The binder covered a patch of helix, loop and strand on the regulatory subunit of a bacterial aspartate carbamoyltransferase, where leucines and phenylalanines lay among exposed backbone groups and charged side chains.

Target sequence: MEVTAIKAGIVIDHIAAGKGLHIFNKLNLAALGFPVVLLMNVSSKRMGKKDIIKIENFTAVDTAMLGLIDPTLTVNVIENCGVARKVRVSTPAVVKGLFACNNPRCVANADPNVIPTFHLHDEKARSYVCEYCEELTRV

Starting 66-residue minibinder: SLKKYKEYKKKVIKLAKENGLDKSVQQIFLRILDEAYYQYSDEDQEIKYKEIIESIKIAAKLQKKQ

Modelled complex:
Amino acid sequence: MEVTAIKAGIVIDHIAAGKGLHIFNKLNLAALGFPVVLLMNVSSKRMGKKDIIKIENFTAVDTAMLGLIDPTLTVNVIENCGVARKVRVSTPAVVKGLFACNNPRCVANADPNVIPTFHLHDEKARSYVCEYCEELTRV
Amino acid sequence: SLKKYKEYKKKVIKLAKENGLDKSVQQIFLRILDEAYYQYSDEDQEIKYKEIIESIKIAAKLQKKQ
């Protein structure tokens, strides 16, 4: 299936099959109010199967969130019906402000001036350690 | 820097309201602004802030065609 070219927006390609819905939810795309296409289980020469997300009219990219979820995906920003730039993502070593600590007693959950901060613990397990309470979190 | 972040945060809120963007859309832009502030160097932060402003302008322009 070929996705029609868009005038301006974002195409998130090479998403590991099954992760597209998770990205859709994490980016809160349902609330965006612009046309969004989620294609699941599309044939991929490189991956066997992949997911694709196409977002119209919205060109801001959250590379930390995307790299946290799937560092192997590709992001194409579209302007004037063509790829204006490609954005690279990678597994972030430090994540600030992207999610709350799972420990309800953590100071990051009690003090609004404290920004939740996590350090990569195990890339394969996709686990992070909270800077404040040292609780492990799998992403 | 915090000064630039606060300047751009005010600009994002102002532009979103002026262009009639839904509050939920405004919150998505503000989240991306916050992530830029926390995840990038000062130079890269401002580049990201400007990309957010441009995205608001694009969204506002295309929304008016409906």

All structures and outcomes here were computed, and none was measured at the bench. Each mutant was made from the best design so far, the parent. Residues belong to the binder unless marked as the target's.

## Mutant 1

Ile28→Thr + Ile32→Ala + Ile52→Met changed two helix 2 residues resting on target Phe58, plus one in helix 3 grazing target Ala60. The mutant seemed, in the prediction, to bind less strongly than the parent. It had no reliable pose, possibly because helix 2 lost hydrophobic bulk.

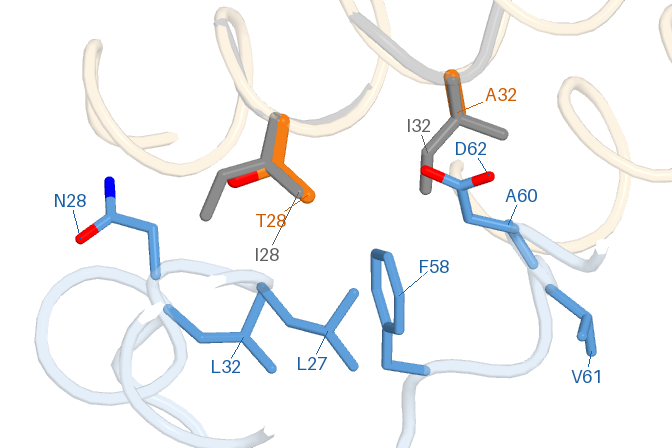
Ile28→Thr + Ile32→Ala on the parent's pose near target Phe58, with old side chains gray, new ones orange and target residues blue. The close-ups each come from a single predicted structure, whose polar contacts are dashed; the text counts only contacts that most of the models share.

## Mutant 2

Arg31→Phe + Tyr38→Ile + Gln39→Val replaced a tyrosine lying against target Lys96 and two marginal contacts. The mutant was predicted to bind worse. Its placement was uncertain, and losing the ring beside that lysine may have contributed.

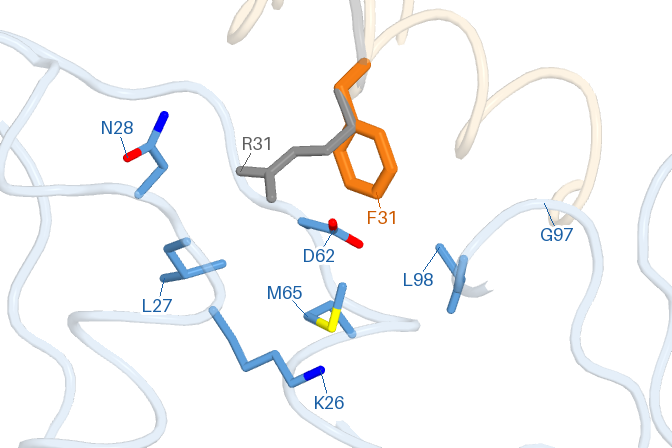
Arg31→Phe on the parent's pose near target Lys26 and Leu27.

## Mutant 3

Val25→Ile + Arg31→Met altered a valine against target Leu32 and an arginine brushing target Lys26 and Leu27. Together they lowered predicted affinity. No dependable pose emerged; perhaps the larger isoleucine crowded its neighbours.

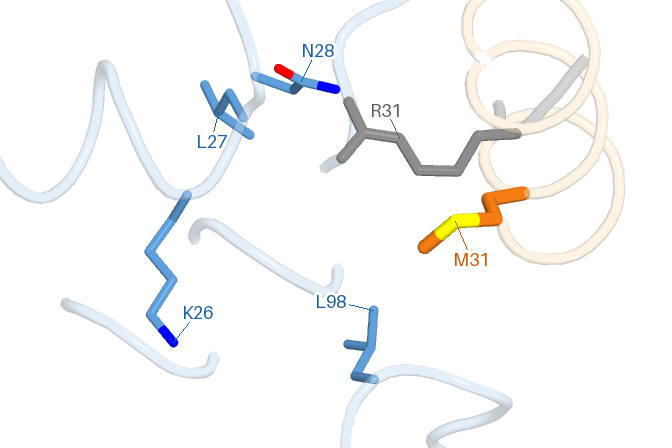
Arg31→Met near target Lys26, Leu27 and Leu98.

## Mutant 4

Ile28→Val + Glu35→Arg + Ala59→Tyr changed residues beside target Phe58, Asp62 and Phe34, respectively. Modelled binding appeared weaker than the parent's, with no settled pose. Removing the like-charge pairing with target Asp62 was chemically reasonable, but tyrosine's bulk or valine's shorter reach may have outweighed it.

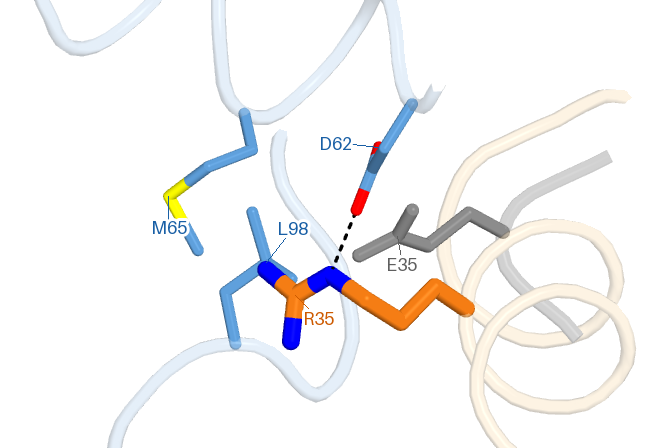
Glu35→Arg near target Asp62, Met65 and Leu98.

## Mutant 5

Val25→Ala + Ile28→Ala + Arg31→Lys trimmed side chains touching target Leu32, Asn28 and Phe58, and swapped a peripheral arginine. The mutant was computed to bind worse. It could not be placed reliably, plausibly because too much hydrophobic surface was gone.

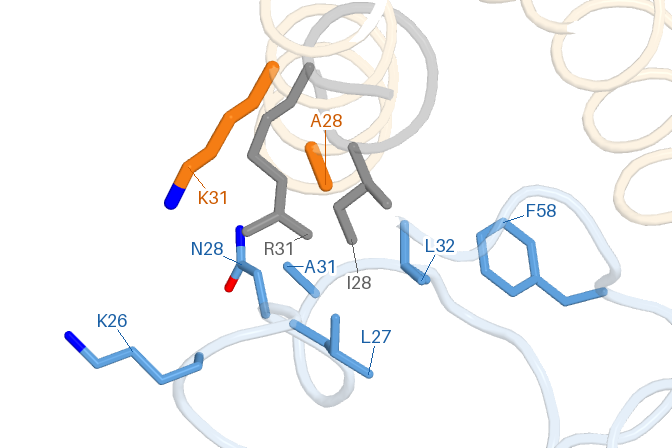
Ile28→Ala + Arg31→Lys near target Leu27, Asn28 and Phe58.

## Mutant 6

Gln39→Val + Ala59→Lys + Leu62→Met changed residues grazing target Val94 and Val95, touching target Phe34 and touching target Asn57, respectively. Predicted affinity stayed about the same, so the parent was kept. Lys59 hydrogen-bonded to the backbone of target Leu32, and both it and Met62 met target Phe34. Ile28 and Ile32 lost target Phe58, so gains and losses may have cancelled.

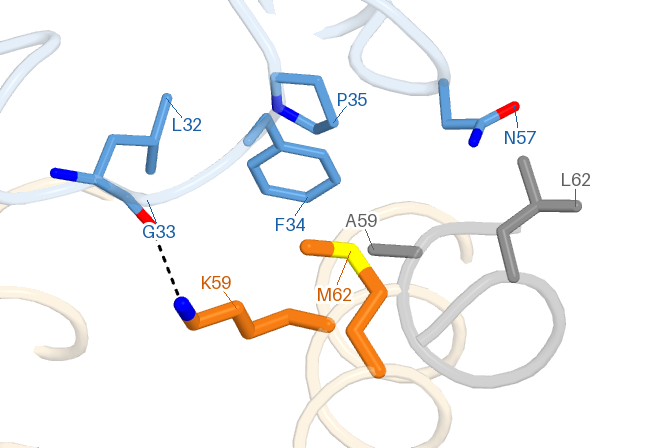
Ala59→Lys + Leu62→Met near target Leu32, Phe34 and Asn57.

## Mutant 7

Phe29→Ile + Ala59→Leu removed a ring lying on target Phe58 and Ala60 and enlarged the residue facing target Phe34. The mutant seemed to bind less strongly in the prediction. No trustworthy pose remained, and the lost aromatic packing was one possible cause.

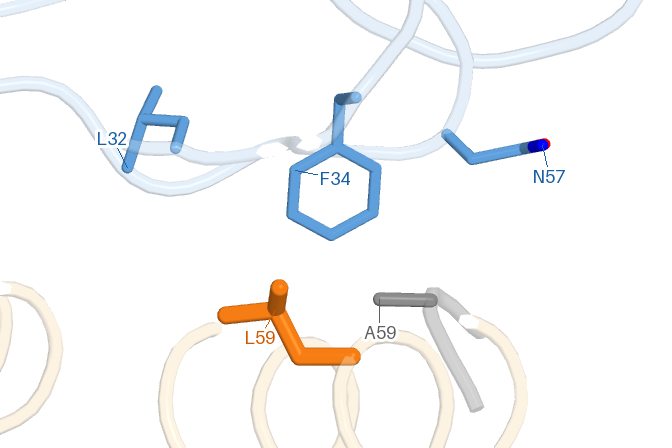
Ala59→Leu near target Leu32, Phe34 and Asn57.

## Mutant 8

Ser24→Thr + Val25→Ala changed a serine hydrogen-bonded to the backbone of target Ala31 and the valine against target Leu32. The mutant was predicted to bind worse. Its pose was unresolved; disturbing adjacent contacts may have loosened this end of helix 2.

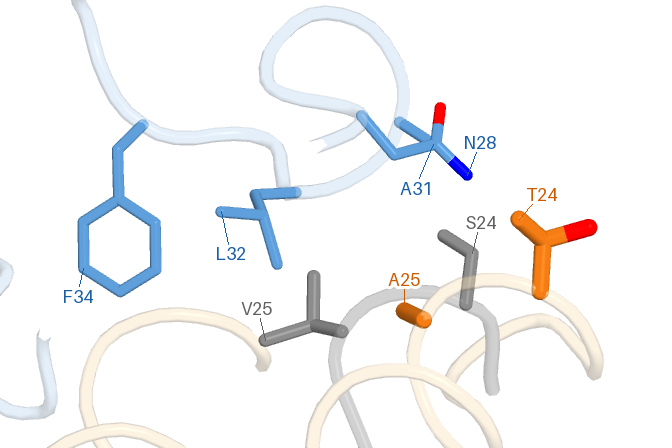
Ser24→Thr + Val25→Ala near target Ala31 and Leu32.

## Mutant 9

Phe29→Tyr + Ile58→Trp enlarged residues resting on target Phe58 and Asn57, respectively. The pair lowered computed affinity and left no clear pose. A buried hydroxyl or an oversized indole could have been responsible.

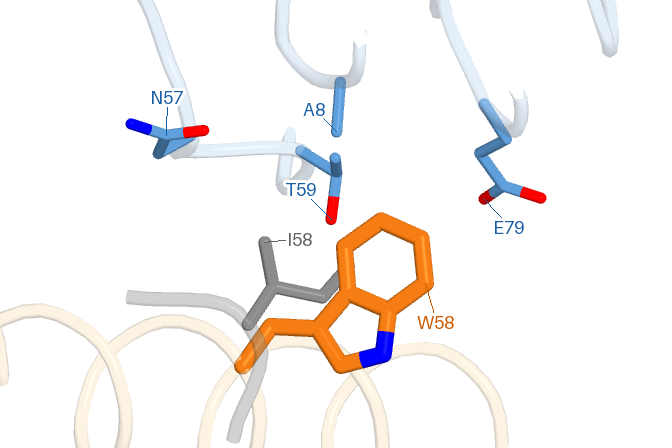
Ile58→Trp near target Asn57 and Thr59.

## Mutant 10

Val25→Ala + Ser55→Asn changed the valine against target Leu32 and a helix 3 serine hydrogen-bonded to the backbone of target Thr59 and Ala60. Predicted binding appeared stronger, and this mutant became the parent.

Asn55 kept those backbone bonds, added a hydrogen bond to target Thr59 and reached target Phe58, while Ala25 made only light contact. The longer amide, which can both donate and accept hydrogen bonds, probably suited this target loop, although neither mutation was tested alone.

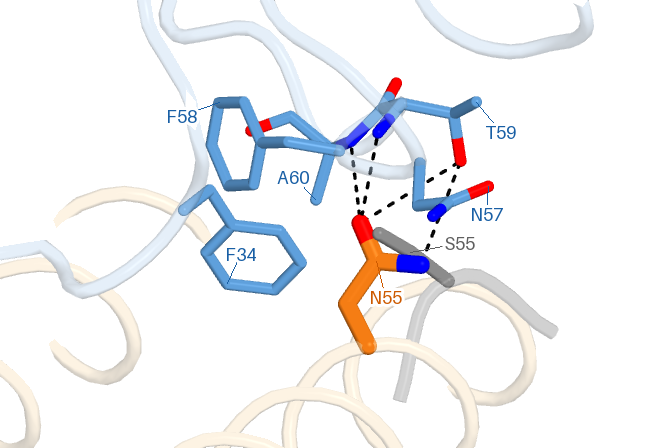
Ser55→Asn near target Phe58, Thr59 and Ala60.

## Mutant 11

Ala25→Ile + Asn55→Met replaced an alanine skimming target Ala31 and Leu32 and the asparagine bonded to target Thr59 and Ala60. The mutant was predicted to bind far worse. It lacked a reliable pose, probably in part because methionine could not replace the amide's hydrogen bonds.

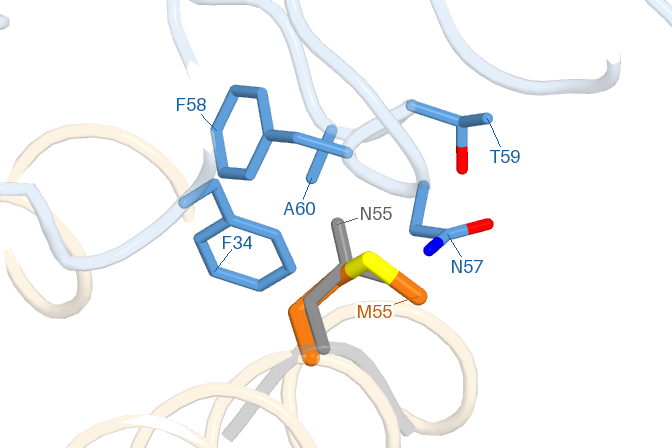
Asn55→Met near target Phe58, Thr59 and Ala60.

## Mutant 12

Glu51→Trp + Asn55→His changed the same asparagine and a glutamate that hydrogen-bonded to target Thr59 and salt-bridged target Arg85. Predicted affinity fell sharply. No convincing pose emerged, suggesting that the rings fitted poorly against this loop.

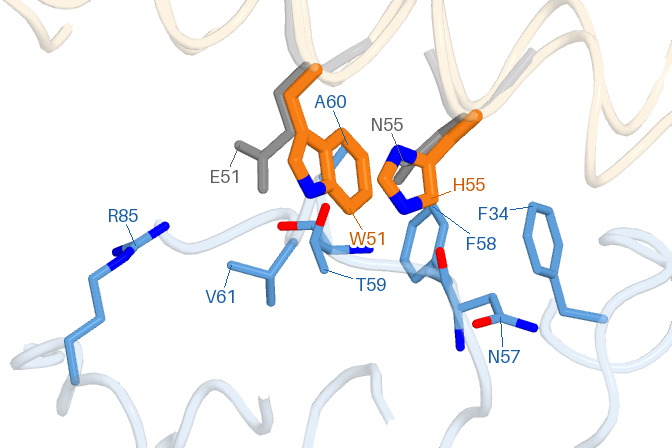
Glu51→Trp + Asn55→His on the parent's pose near target Thr59, Ala60 and Arg85.

## Mutant 13

Glu51→Met + Ile52→Leu replaced that glutamate and an isoleucine grazing target Ala60. Modelled binding seemed weaker than the parent's, and placement was uncertain. Either lost polarity at position 51 or altered shape at 52 might have mattered.

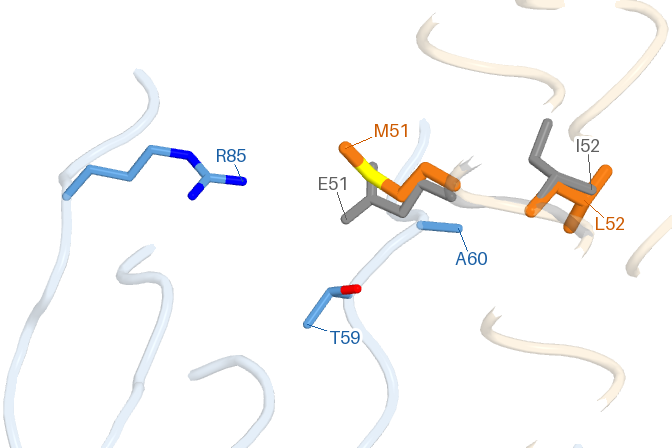
Glu51→Met + Ile52→Leu near target Thr59, Ala60 and Arg85.

## Mutant 14

Tyr40→Lys + Glu51→Arg changed a loop tyrosine brushing target Thr63 and reversed the charge paired with target Arg85. The mutant was predicted to bind better and became the parent. Lys40 had no steady target contact, while Arg51 stayed against target Thr59 and Ala60 but faced a like charge. The contacts did not explain the gain.

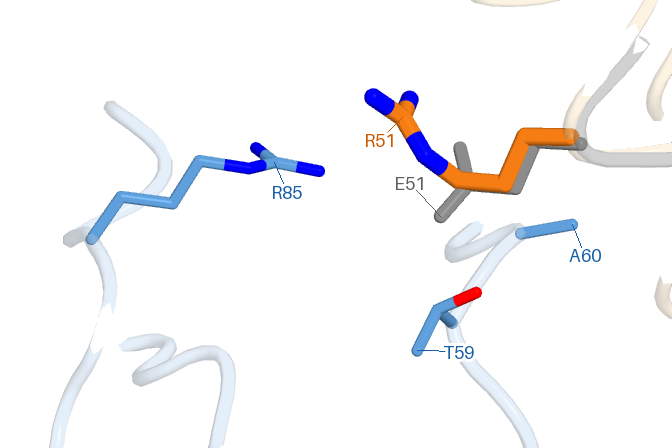
Glu51→Arg near target Thr59, Ala60 and Arg85.

## Mutant 15

Arg31→Gln + Glu35→Asn + Gln39→Asn reworked helix 2 and the following loop. In this parent, Arg31 salt-bridged target Asp62, Glu35 sat near that same acid while bonding to target Thr63 and Ala64, and Gln39 only skimmed the surface. The mutations raised predicted affinity greatly and were carried forward.

Asn35 hydrogen-bonded to target Asp62 and Asn39 to the backbone of target Lys96, with both touching target Leu98. Gln31 made little contact. Trading charge repulsion for a hydrogen bond plausibly helped, as did the new backbone bond, but their shares could not be separated.

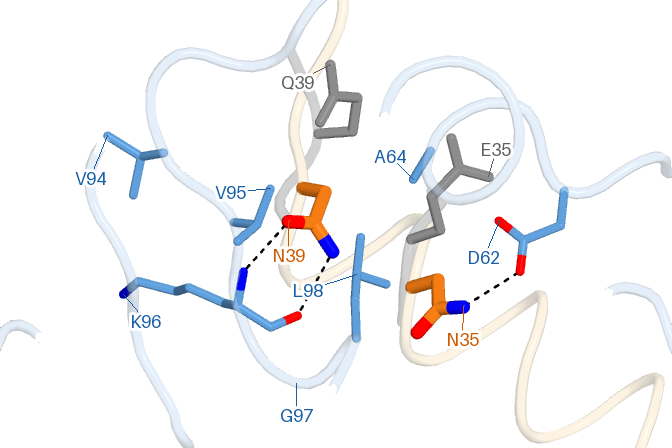
Glu35→Asn + Gln39→Asn near target Asp62, Lys96 and Leu98.

## Mutant 16

Phe29→Met + Arg51→Val + Asn55→Tyr replaced the ring nestled among target Leu32, Phe34 and Phe58 and two residues on target Thr59 and Ala60. Computed binding appeared far weaker, with no credible pose. Losing aromatic packing and the amide's hydrogen bonds together was a likely cause.

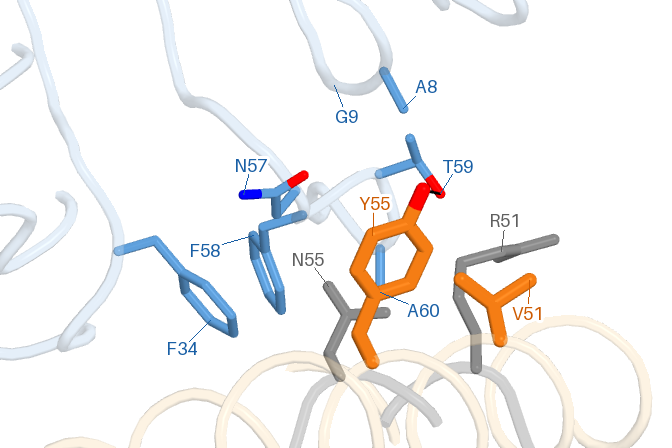
Arg51→Val + Asn55→Tyr near target Phe58, Thr59 and Ala60.

## Mutant 17

Lys48→Ile + Arg51→Glu changed a lysine grazing target Thr63 and the arginine near target Arg85. The mutant was predicted to bind about as well, and the parent stayed. Glu51 regained its salt bridge, Ile48 made no lasting target contact, and Asn55 lost its packing against target Ala60. The bridge apparently offered little net benefit.

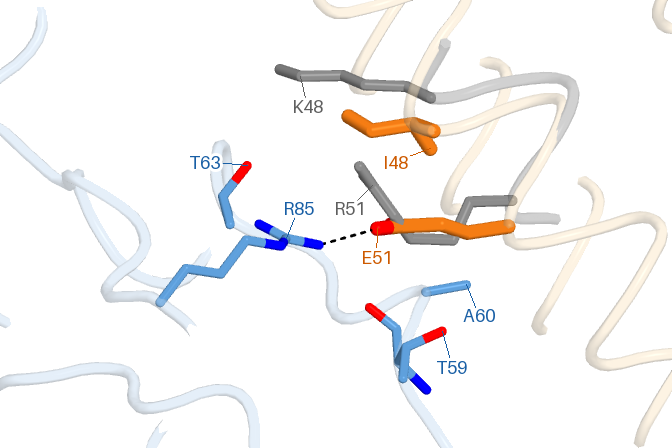
Lys48→Ile + Arg51→Glu near target Thr63 and Arg85.

## What the target wanted

The best design was mutant 15, predicted to bind far better than the start and with a confidently modelled interface. It carried Val25→Ala + Arg31→Gln + Glu35→Asn + Gln39→Asn + Tyr40→Lys + Glu51→Arg + Ser55→Asn.

Final sequence: SLKKYKEYKKKVIKLAKENGLDKSAQQIFLQILDNAYYNKSDEDQEIKYKRIIENIKIAAKLQKKQ

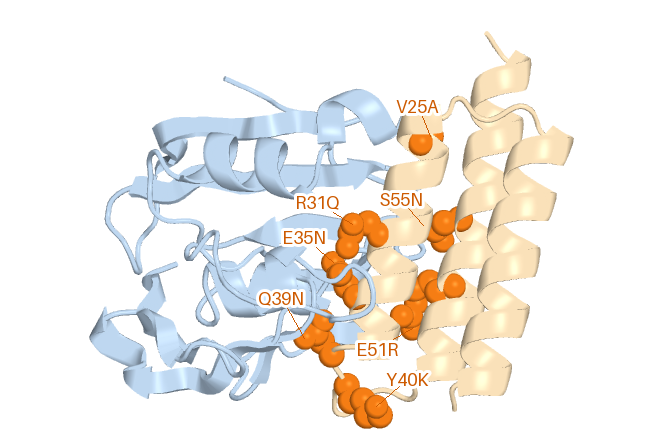
The final complex, with the target pale blue, the binder pale orange and side chains that differ from the start as orange spheres.

Mutations always came in groups, so single-position preferences remained inferences. The predictions favored compact, neutral amides at the polar sites: Asn55 against target Thr59 and Ala60, Asn35 beside target Asp62, and Asn39 at the backbone of target Lys96. They also favored keeping Ile28 and Phe29 around target Leu32, Ile32 against target Asp62, and Tyr38 against target Lys96 and Ile115. Ile58, Ala59 and Leu62 covered target Phe34, where flexible Lys59 and Met62 were tolerated too. Position 51 accepted a long side chain of either charge.

The predictions disfavored combinations that shrank Ile28, replaced Phe29, made position 51 hydrophobic, or put methionine or a ring at position 55.